The target was 50S ribosomal protein L14e from Candidatus Lokiarchaeota archaeon.

Target sequence: MGIYDVGQCAIKLLGREAGYLCVIVEVIDKNFALVEGIKVKRRRCNFKHLSPTKYMLEGLKKGATKKAIEEAIDKAKLKEKFEEKHLPKLQL

Starting minibinder sequence: SNGDEERIIMEINDLMLEFMQAIASADIRRARELFREVIRRLEENMEERSLSEELIEMFEDDEEWVREEFREFLRSQ

Predicted complex (target, then binder):
Amino acid sequence: MGIYDVGQCAIKLLGREAGYLCVIVEVIDKNFALVEGIKVKRRRCNFKHLSPTKYMLEGLKKGATKKAIEEAIDKAKLKEKFEEKHLPKLQL
Amino acid sequence: SNGDEERIIMEINDLMLEFMQAIASADIRRARELFREVIRRLEENMEERSLSEELIEMFEDDEEWVREEFREFLRSQ
């Protein structure tokens, strides 16, 4: 898993929120991160069920509020990307 | 505790992955077996454990999703 930093954007791969972008809010341990996005609720997610993207939100601090995350997304001009569903073919 | 909940999440997620793999393979019998097992495990954990609000909400969403995916799969057959 190459996504350990707060602010890294990734796509959730499993569950109702699969296909939507989220951002790493906190790295909990070697297996889990706390993630959140526009369509993704703040939840623990196993790194194996995240697909990293090229996007990194600047200035985001550990434990950032939902408002701070939304502001960072807006500043990065990624709001539409976070709102749309990205449906890669299942490769599990 | 966090460790217990993480273990439960991992166990449920593993079953959900097997379920999706069975769907991808159009293995109707296997998908039905995994559907039943995922639902049973989700409901059992929510009923028998004192889970955090986060985990209860996650498992409720997972249950709805698994039911929706299985219904869609059956329609596509």
């Amino acid at each position: 898993m190459g996504i350990y930093d707060v602010g890294q954007c990734a796509i959730k791969l499993l569950g109702r929120e699969a296909g939507y972008l989220c951002v790493i809010v906190e790295v909990i341990d070697k297996n889990f991160a706390l993630v959140e996005g526009i369509k993704v609720k703040r939840r623990r997610c196993n790194f194996k069920h995240l697909s990293p993207t090229k996007y990194m939100l600047e200035g985001l601090k550990k434990g950032a509020t939902k408002k701070a995350i939304e502001e960072a997304i807006d500043k990065a001009k990624l709001k539409e990307k976070f709102e749309e569903k990205h449906l890669p073919k299942l490769q599990l | 505790s966090n460790g217990d909940e993480e273990r439960i999440i991992m166990e449920i997620n593993d079953l959900m992955l097997e379920f999706m793999q069975a769907i991808a393979s159009a293995d109707i019998r296997r998908a039905r077996e995994l559907f039943r097992e995922v639902i049973r495990r989700l409901e059992e954990n929510m009923e028998e454990r004192s889970l955090s609000e986060e985990l209860i909400e996650m498992f409720e969403d997972d249950e709805e999703w698994v039911r929706e995916e299985f219904r869609e799969f059956l329609r596509s057959q």

All structures and binding effects here were predicted by computation, not measured.

## Mutant 1

Introducing E6->M and E64->R gave far looser predicted binding than the starting design, the first incumbent. Binder E6, on helix 1, had rested against target F32 near D29, while E64, on helix 3, had formed a salt bridge with target R16. The mutant could not be placed reliably. Arginine facing arginine may have been repulsive, but the two effects were not separated.

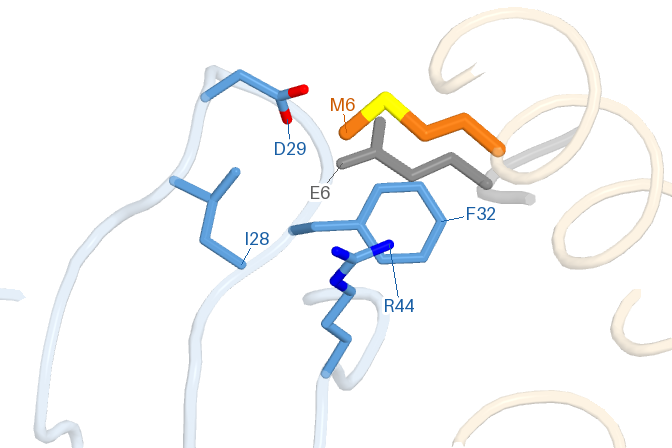
E6->M, with the old side chain gray, the new one orange, and target I28, D29, F32 and R44 blue. Each close-up shows one of several predicted models, with close polar atoms joined by dashes; the discussion ignores those that don't recur across predictions.

## Mutant 2

When I9->V, L17->M and D61->E were modeled, the complex was greatly destabilized. Binder I9 had touched target F32 and R44, L17 had touched target L14, H49 and L92, and D61 had paired with target K41 and R43. Although each substitution was conservative, together they left no trustworthy arrangement from which to assign a cause.

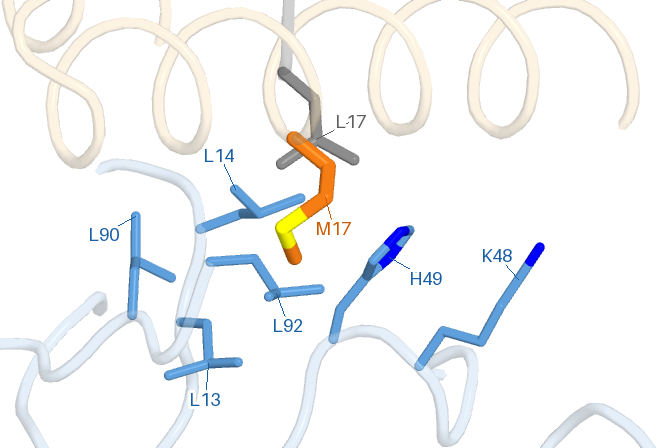
L17->M among target residues including L14, H49, L90 and L92.

## Mutant 3

The L17->I, M20->G mutant was predicted to bind far more loosely than the incumbent. Its placement was uncertain. Unlike L17, binder M20 had made no lasting target contact, so glycine may have acted by weakening helix 1.

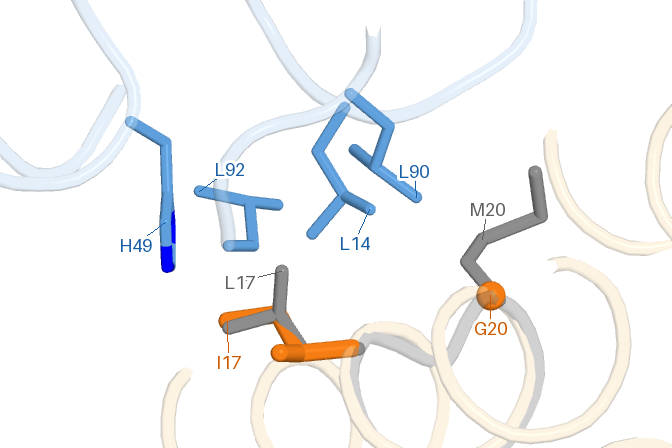
L17->I and M20->G overlaid on the earlier pose, near target L14, H49, L90 and L92.

## Mutant 4

For E5->W with D61->Y, the computed effect on binding was strongly unfavorable. Binder E5 had formed a salt bridge with target R44, and D61 with target K41 and R43. No dependable pose emerged, plausibly because neutral rings could not replace those charge pairs.

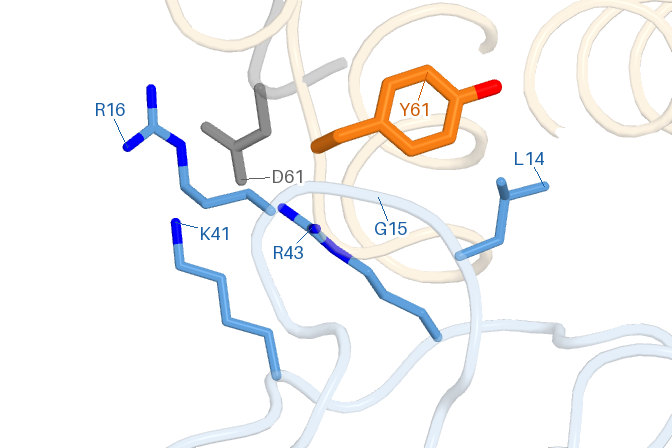
D61->Y overlaid on the earlier pose, near target R16, K41 and R43.

## Mutant 5

The predicted interaction benefited from M10->S, E44->S and M58->Q, and this mutant became the incumbent. Binder M10 had lain against target N31 and F32, whereas serine hydrogen-bonded to target N46. Q58 kept methionine's contact with target R43, and binder position 44, on helix 2, stayed outside the interface.

Binder D14 gained a hydrogen bond to target H49, while E54 lost its bonds to target R44 and D61 its bridge to target K41. Polar side chains may have suited these polar surroundings, but no single substitution could be credited.

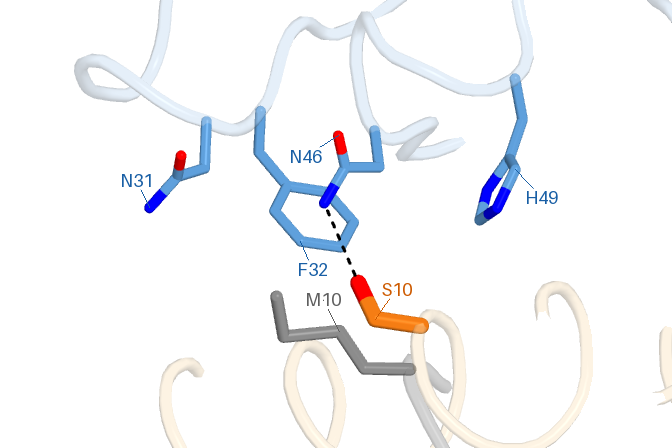
M10->S beside target N31, F32, N46 and H49.

## Mutant 6

Introducing N2->L left predicted binding about steady, and the incumbent stayed. Binder N2 had only grazed target R44, and leucine found no lasting partner, so little was apparently at stake. Binder E6 gained a salt bridge with target R44 and no longer lay near target D29, without net benefit.

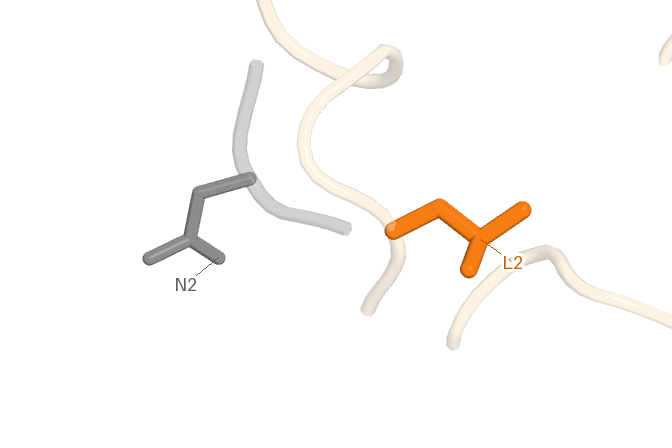
N2->L, with the old binder overlaid on the new pose and no target residue near enough to draw.

## Mutant 7

When E6->M was modeled alone, the complex was stabilized, and the substitution was carried forward. Methionine kept glutamate's contacts with target F32 and R44, reached target I28, and removed a negative charge beside target D29. Added hydrophobic contact and less repulsion probably explained the gain. Binder N2 also gained a hydrogen bond to target R44 and Q21 a contact with target L92, though D61 lost its bridge to target R43. This cast suspicion on E64->R in mutant 1, although the background differed.

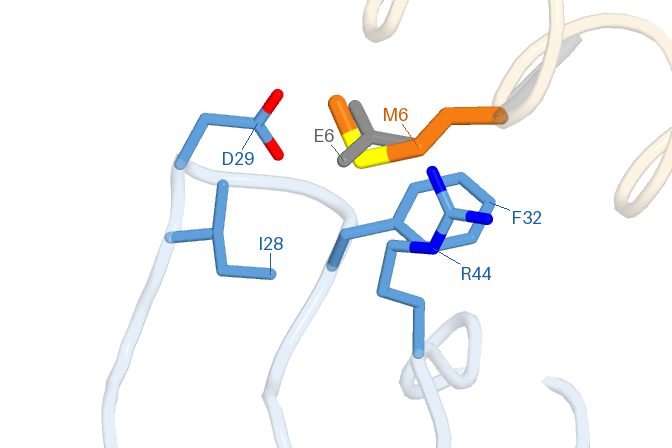
E6->M beside target I28, D29, F32 and R44.

## Mutant 8

The N13->S mutant was expected to bind more loosely than the incumbent. Asparagine had touched target L14 and H49, but the shorter serine reached only H49. Binder M16 and W65 also lost contact with target L14, suggesting that poorer coverage of this leucine outweighed a restored bridge from D61 to target R43.

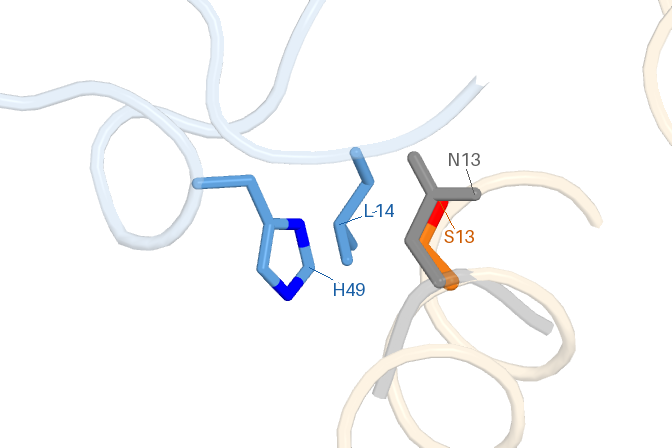
N13->S beside target L14 and H49.

## Mutant 9

For E5->A, M6->L and I9->S together, the predicted effect was strongly unfavorable. Alanine gave up the salt bridge to target R44, leucine kept target F32 and R44 but missed I28, and serine lost isoleucine's contacts with both F32 and R44. This stretch of helix 1 had apparently lost too much charge pairing and nonpolar contact at once.

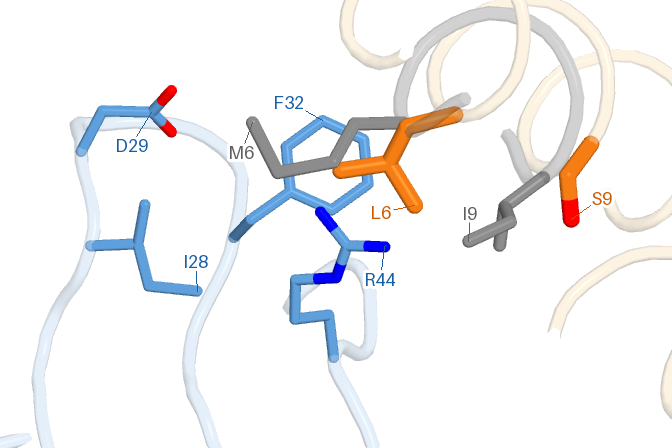
M6->L and I9->S beside target I28, D29, F32 and R44.

## Mutant 10

With I9->L and A24->M, the modeled interaction suffered greatly. Leucine still touched target F32 and R44, and binder position 24 stayed clear of the target. Binder N2 lost its hydrogen bond to target R44 and E68 its bridge to target R16, while D61 gained bridges to target K41 and R43. These mixed changes did not explain so large a drop.

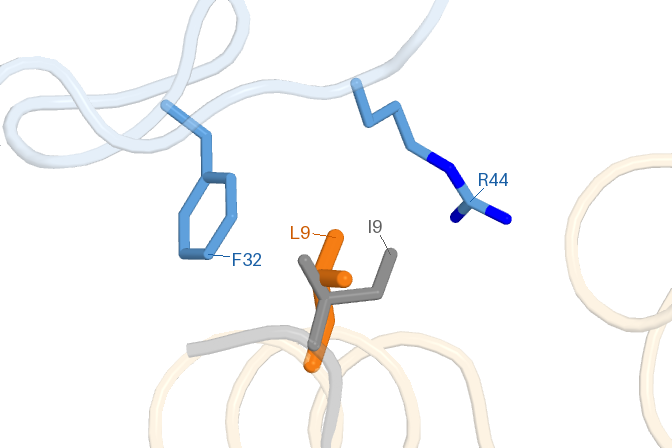
I9->L beside target F32 and R44.

## Mutant 11

Introducing L17->V, L55->R and Q58->D gave much looser predicted binding. Valine kept target L14 and L92 and added H49 and L90, while aspartate gained a salt bridge and a backbone hydrogen bond with target R44. However, binder R55 put a positive charge beside that arginine, N2 and E5 lost their bonds to it, and M6 lost target I28. Disruption around target R44 may have outweighed the gains.

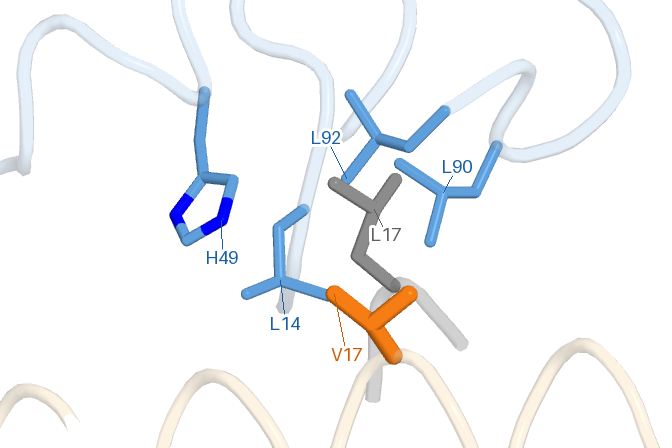
L17->V beside target L14, H49, L90 and L92.

## Mutant 12

When R36->N was modeled, the complex was essentially unaffected, and the substitution was not kept. Neither side chain at this helix 2 position made lasting contact with the target.

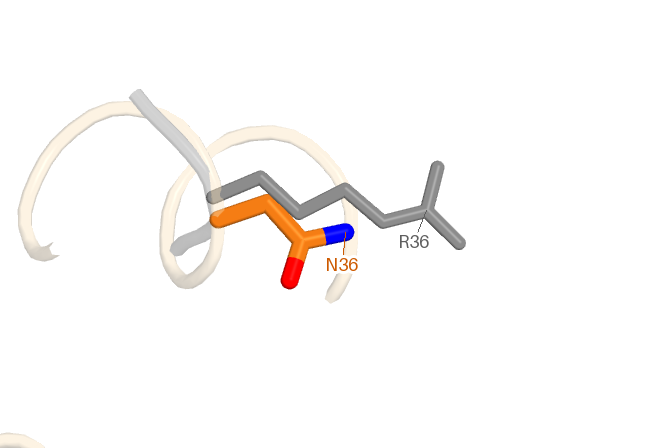
R36->N, with no target residue near enough to draw.

## Mutant 13

The L17->I, E57->D mutant was predicted to bind more tightly and became the incumbent. Isoleucine kept target L14 and L92 and added H49. Binder E57 had lacked a stable partner, whereas the shorter aspartate bridged target K41 and R43.

Binder N13 gained a hydrogen bond to target H49, and E54 gained a backbone hydrogen bond and a salt bridge to target R43. Binder S10 lost target F32 and N46, and D14 lost its bond to target H49. Better charge pairing along helix 3 plausibly helped, but neither substitution was tested alone.

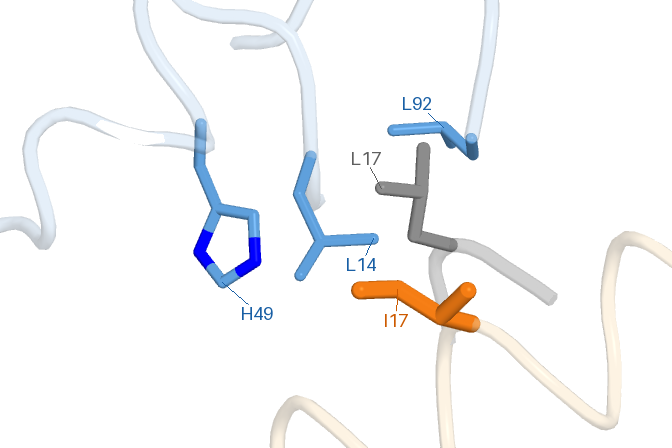
L17->I beside target L14, H49 and L92.

## Mutant 14

For I9->L with Q21->R, the computed effect was strongly unfavorable. Leucine again retained target F32 and R44. Binder Q21 had hydrogen-bonded to the backbone of target L92, which arginine only brushed. Hydrogen bonds from binder N2, N13 and E54 also disappeared, suggesting a wider shift in fit.

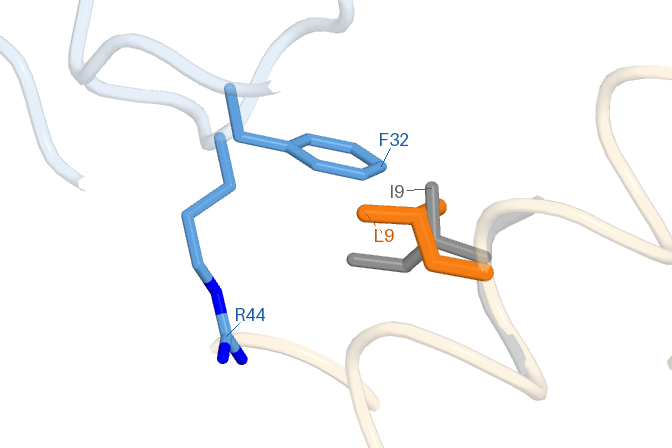
I9->L with target F32 and R44.

## Mutant 15

With N13->S on the newer incumbent, the predicted interaction suffered. Asparagine had contacted target L14 and hydrogen-bonded to target H49, but serine scarcely reached either, and binder E54 lost its bridge to target R43. Serine again seemed too short for this site.

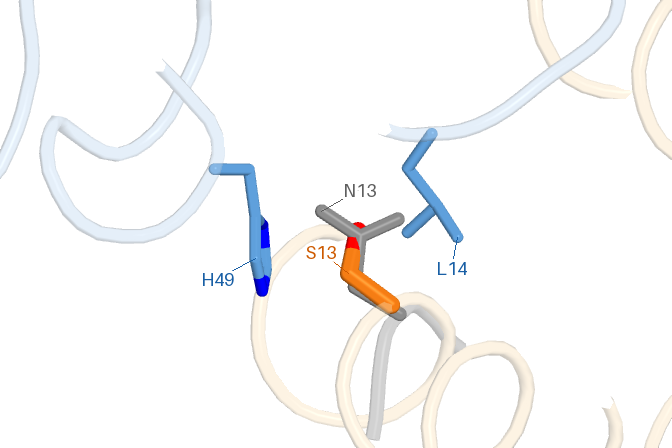
N13->S with target L14 and H49.

## Mutant 16

Introducing D61->W gave far looser predicted binding. Despite lying near target E17, the aspartate had bridged target R16, K41 and R43. The mutant had no reliable placement, consistent with a bulky neutral ring being ill suited to this basic cluster.

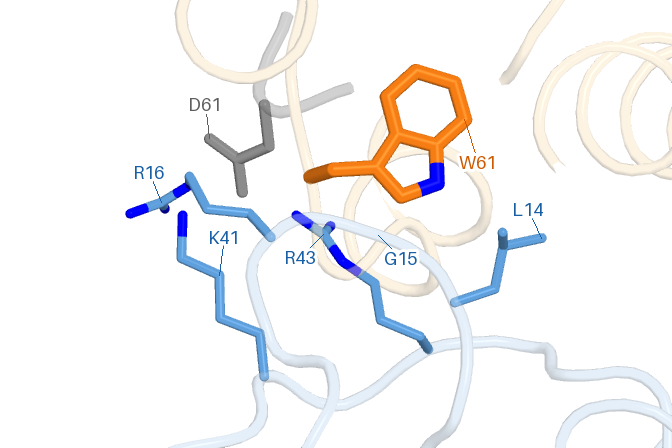
D61->W overlaid on the earlier pose, near target R16, K41 and R43.

## Mutant 17

When N13->S, R36->N and R41->V were modeled, the complex was greatly destabilized. Serine again made only marginal contact with target L14 and H49, and binder E54 lost its bridge to target R43. Binder positions 36 and 41 stayed off the interface, so contacts did not explain why the loss exceeded that of N13->S alone.

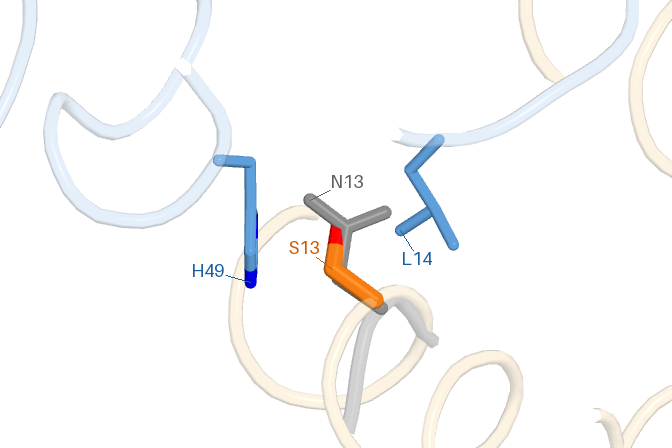
N13->S near target L14 and H49.

## Mutant 18

The N13->S, Q21->R mutant was expected to bind far more loosely than the incumbent. Serine lost the hydrogen bond to target H49, and arginine the one to the backbone of target L92. Binder S10 and D14 regained their earlier hydrogen bonds without making up the difference. The drop exceeded that of N13->S alone, suggesting that Q21->R added its own cost.

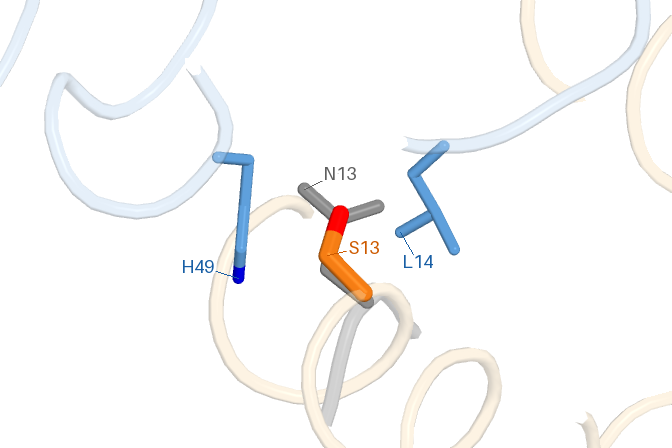
N13->S alongside target L14 and H49.

## Mutant 19

With I9->L alone, the predicted interaction suffered greatly. Leucine still met target F32 and R44, but binder N13 lost its hydrogen bond to target H49, and E54 lost both bonds to target R43. Isoleucine's branching near the backbone may have seated helix 1 in a way its isomer could not. This substitution could also have accounted for the losses in mutants 10 and 14.

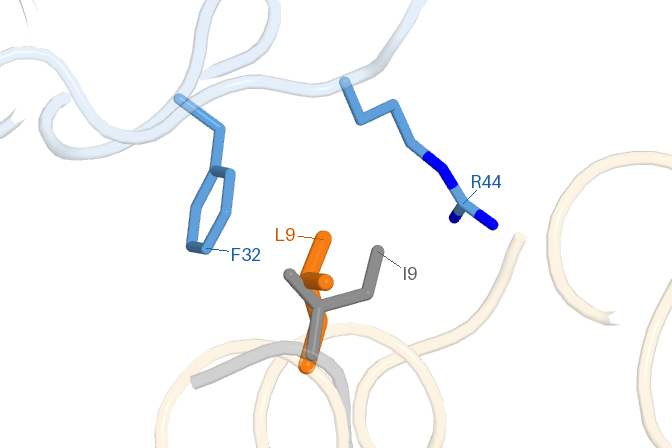
I9->L near target F32 and R44.

## The final design and the target's preferences

Mutant 13 was the best overall, with far better predicted binding than the start. It carried E6->M, M10->S, L17->I, E44->S, E57->D and M58->Q.

Final sequence: SNGDEMRIISEINDLMIEFMQAIASADIRRARELFREVIRRLESNMEERSLSEELIDQFEDDEEWVREEFREFLRSQ

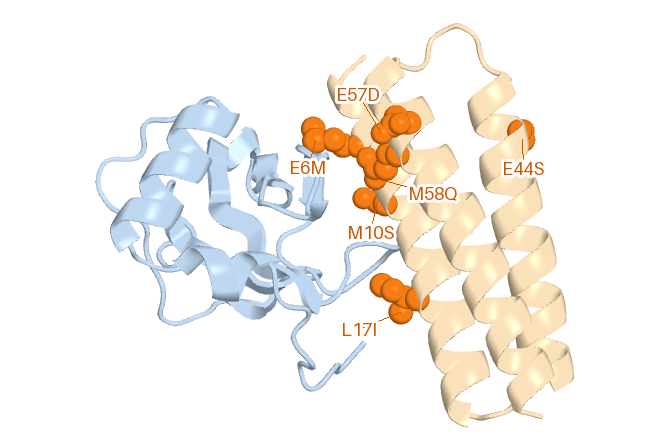
The final complex, with the target pale blue, the binder pale orange, and side chains that differ from the start as orange spheres.

On binder helix 1, the predictions favored closely fitted hydrophobic side chains: methionine at 6 against target I28 and F32, and isoleucine at 9 against target F32 and R44. They preferred asparagine to serine at 13, against target L14 and H49, and glutamine to arginine at 21, by the backbone of target L92. Isoleucine at 17 touched all three of those target residues, though its benefit was seen only alongside E57->D.

Elsewhere, the predictions favored acidic side chains facing the target's basic ones. Binder E5 paired with target R44, while E54, D57 and D61 on helix 3 together engaged target R16, K41, R43 and R44. Binder W65 lay against target G15 and R16 but was never varied.

The predictions argued most directly against glutamate at binder position 6, leucine at 9, serine at 13 and tryptophan at 61. Less certainly, since they came only in combinations, they also disfavored glycine within helix 1 and new arginines beside target R16 or R44.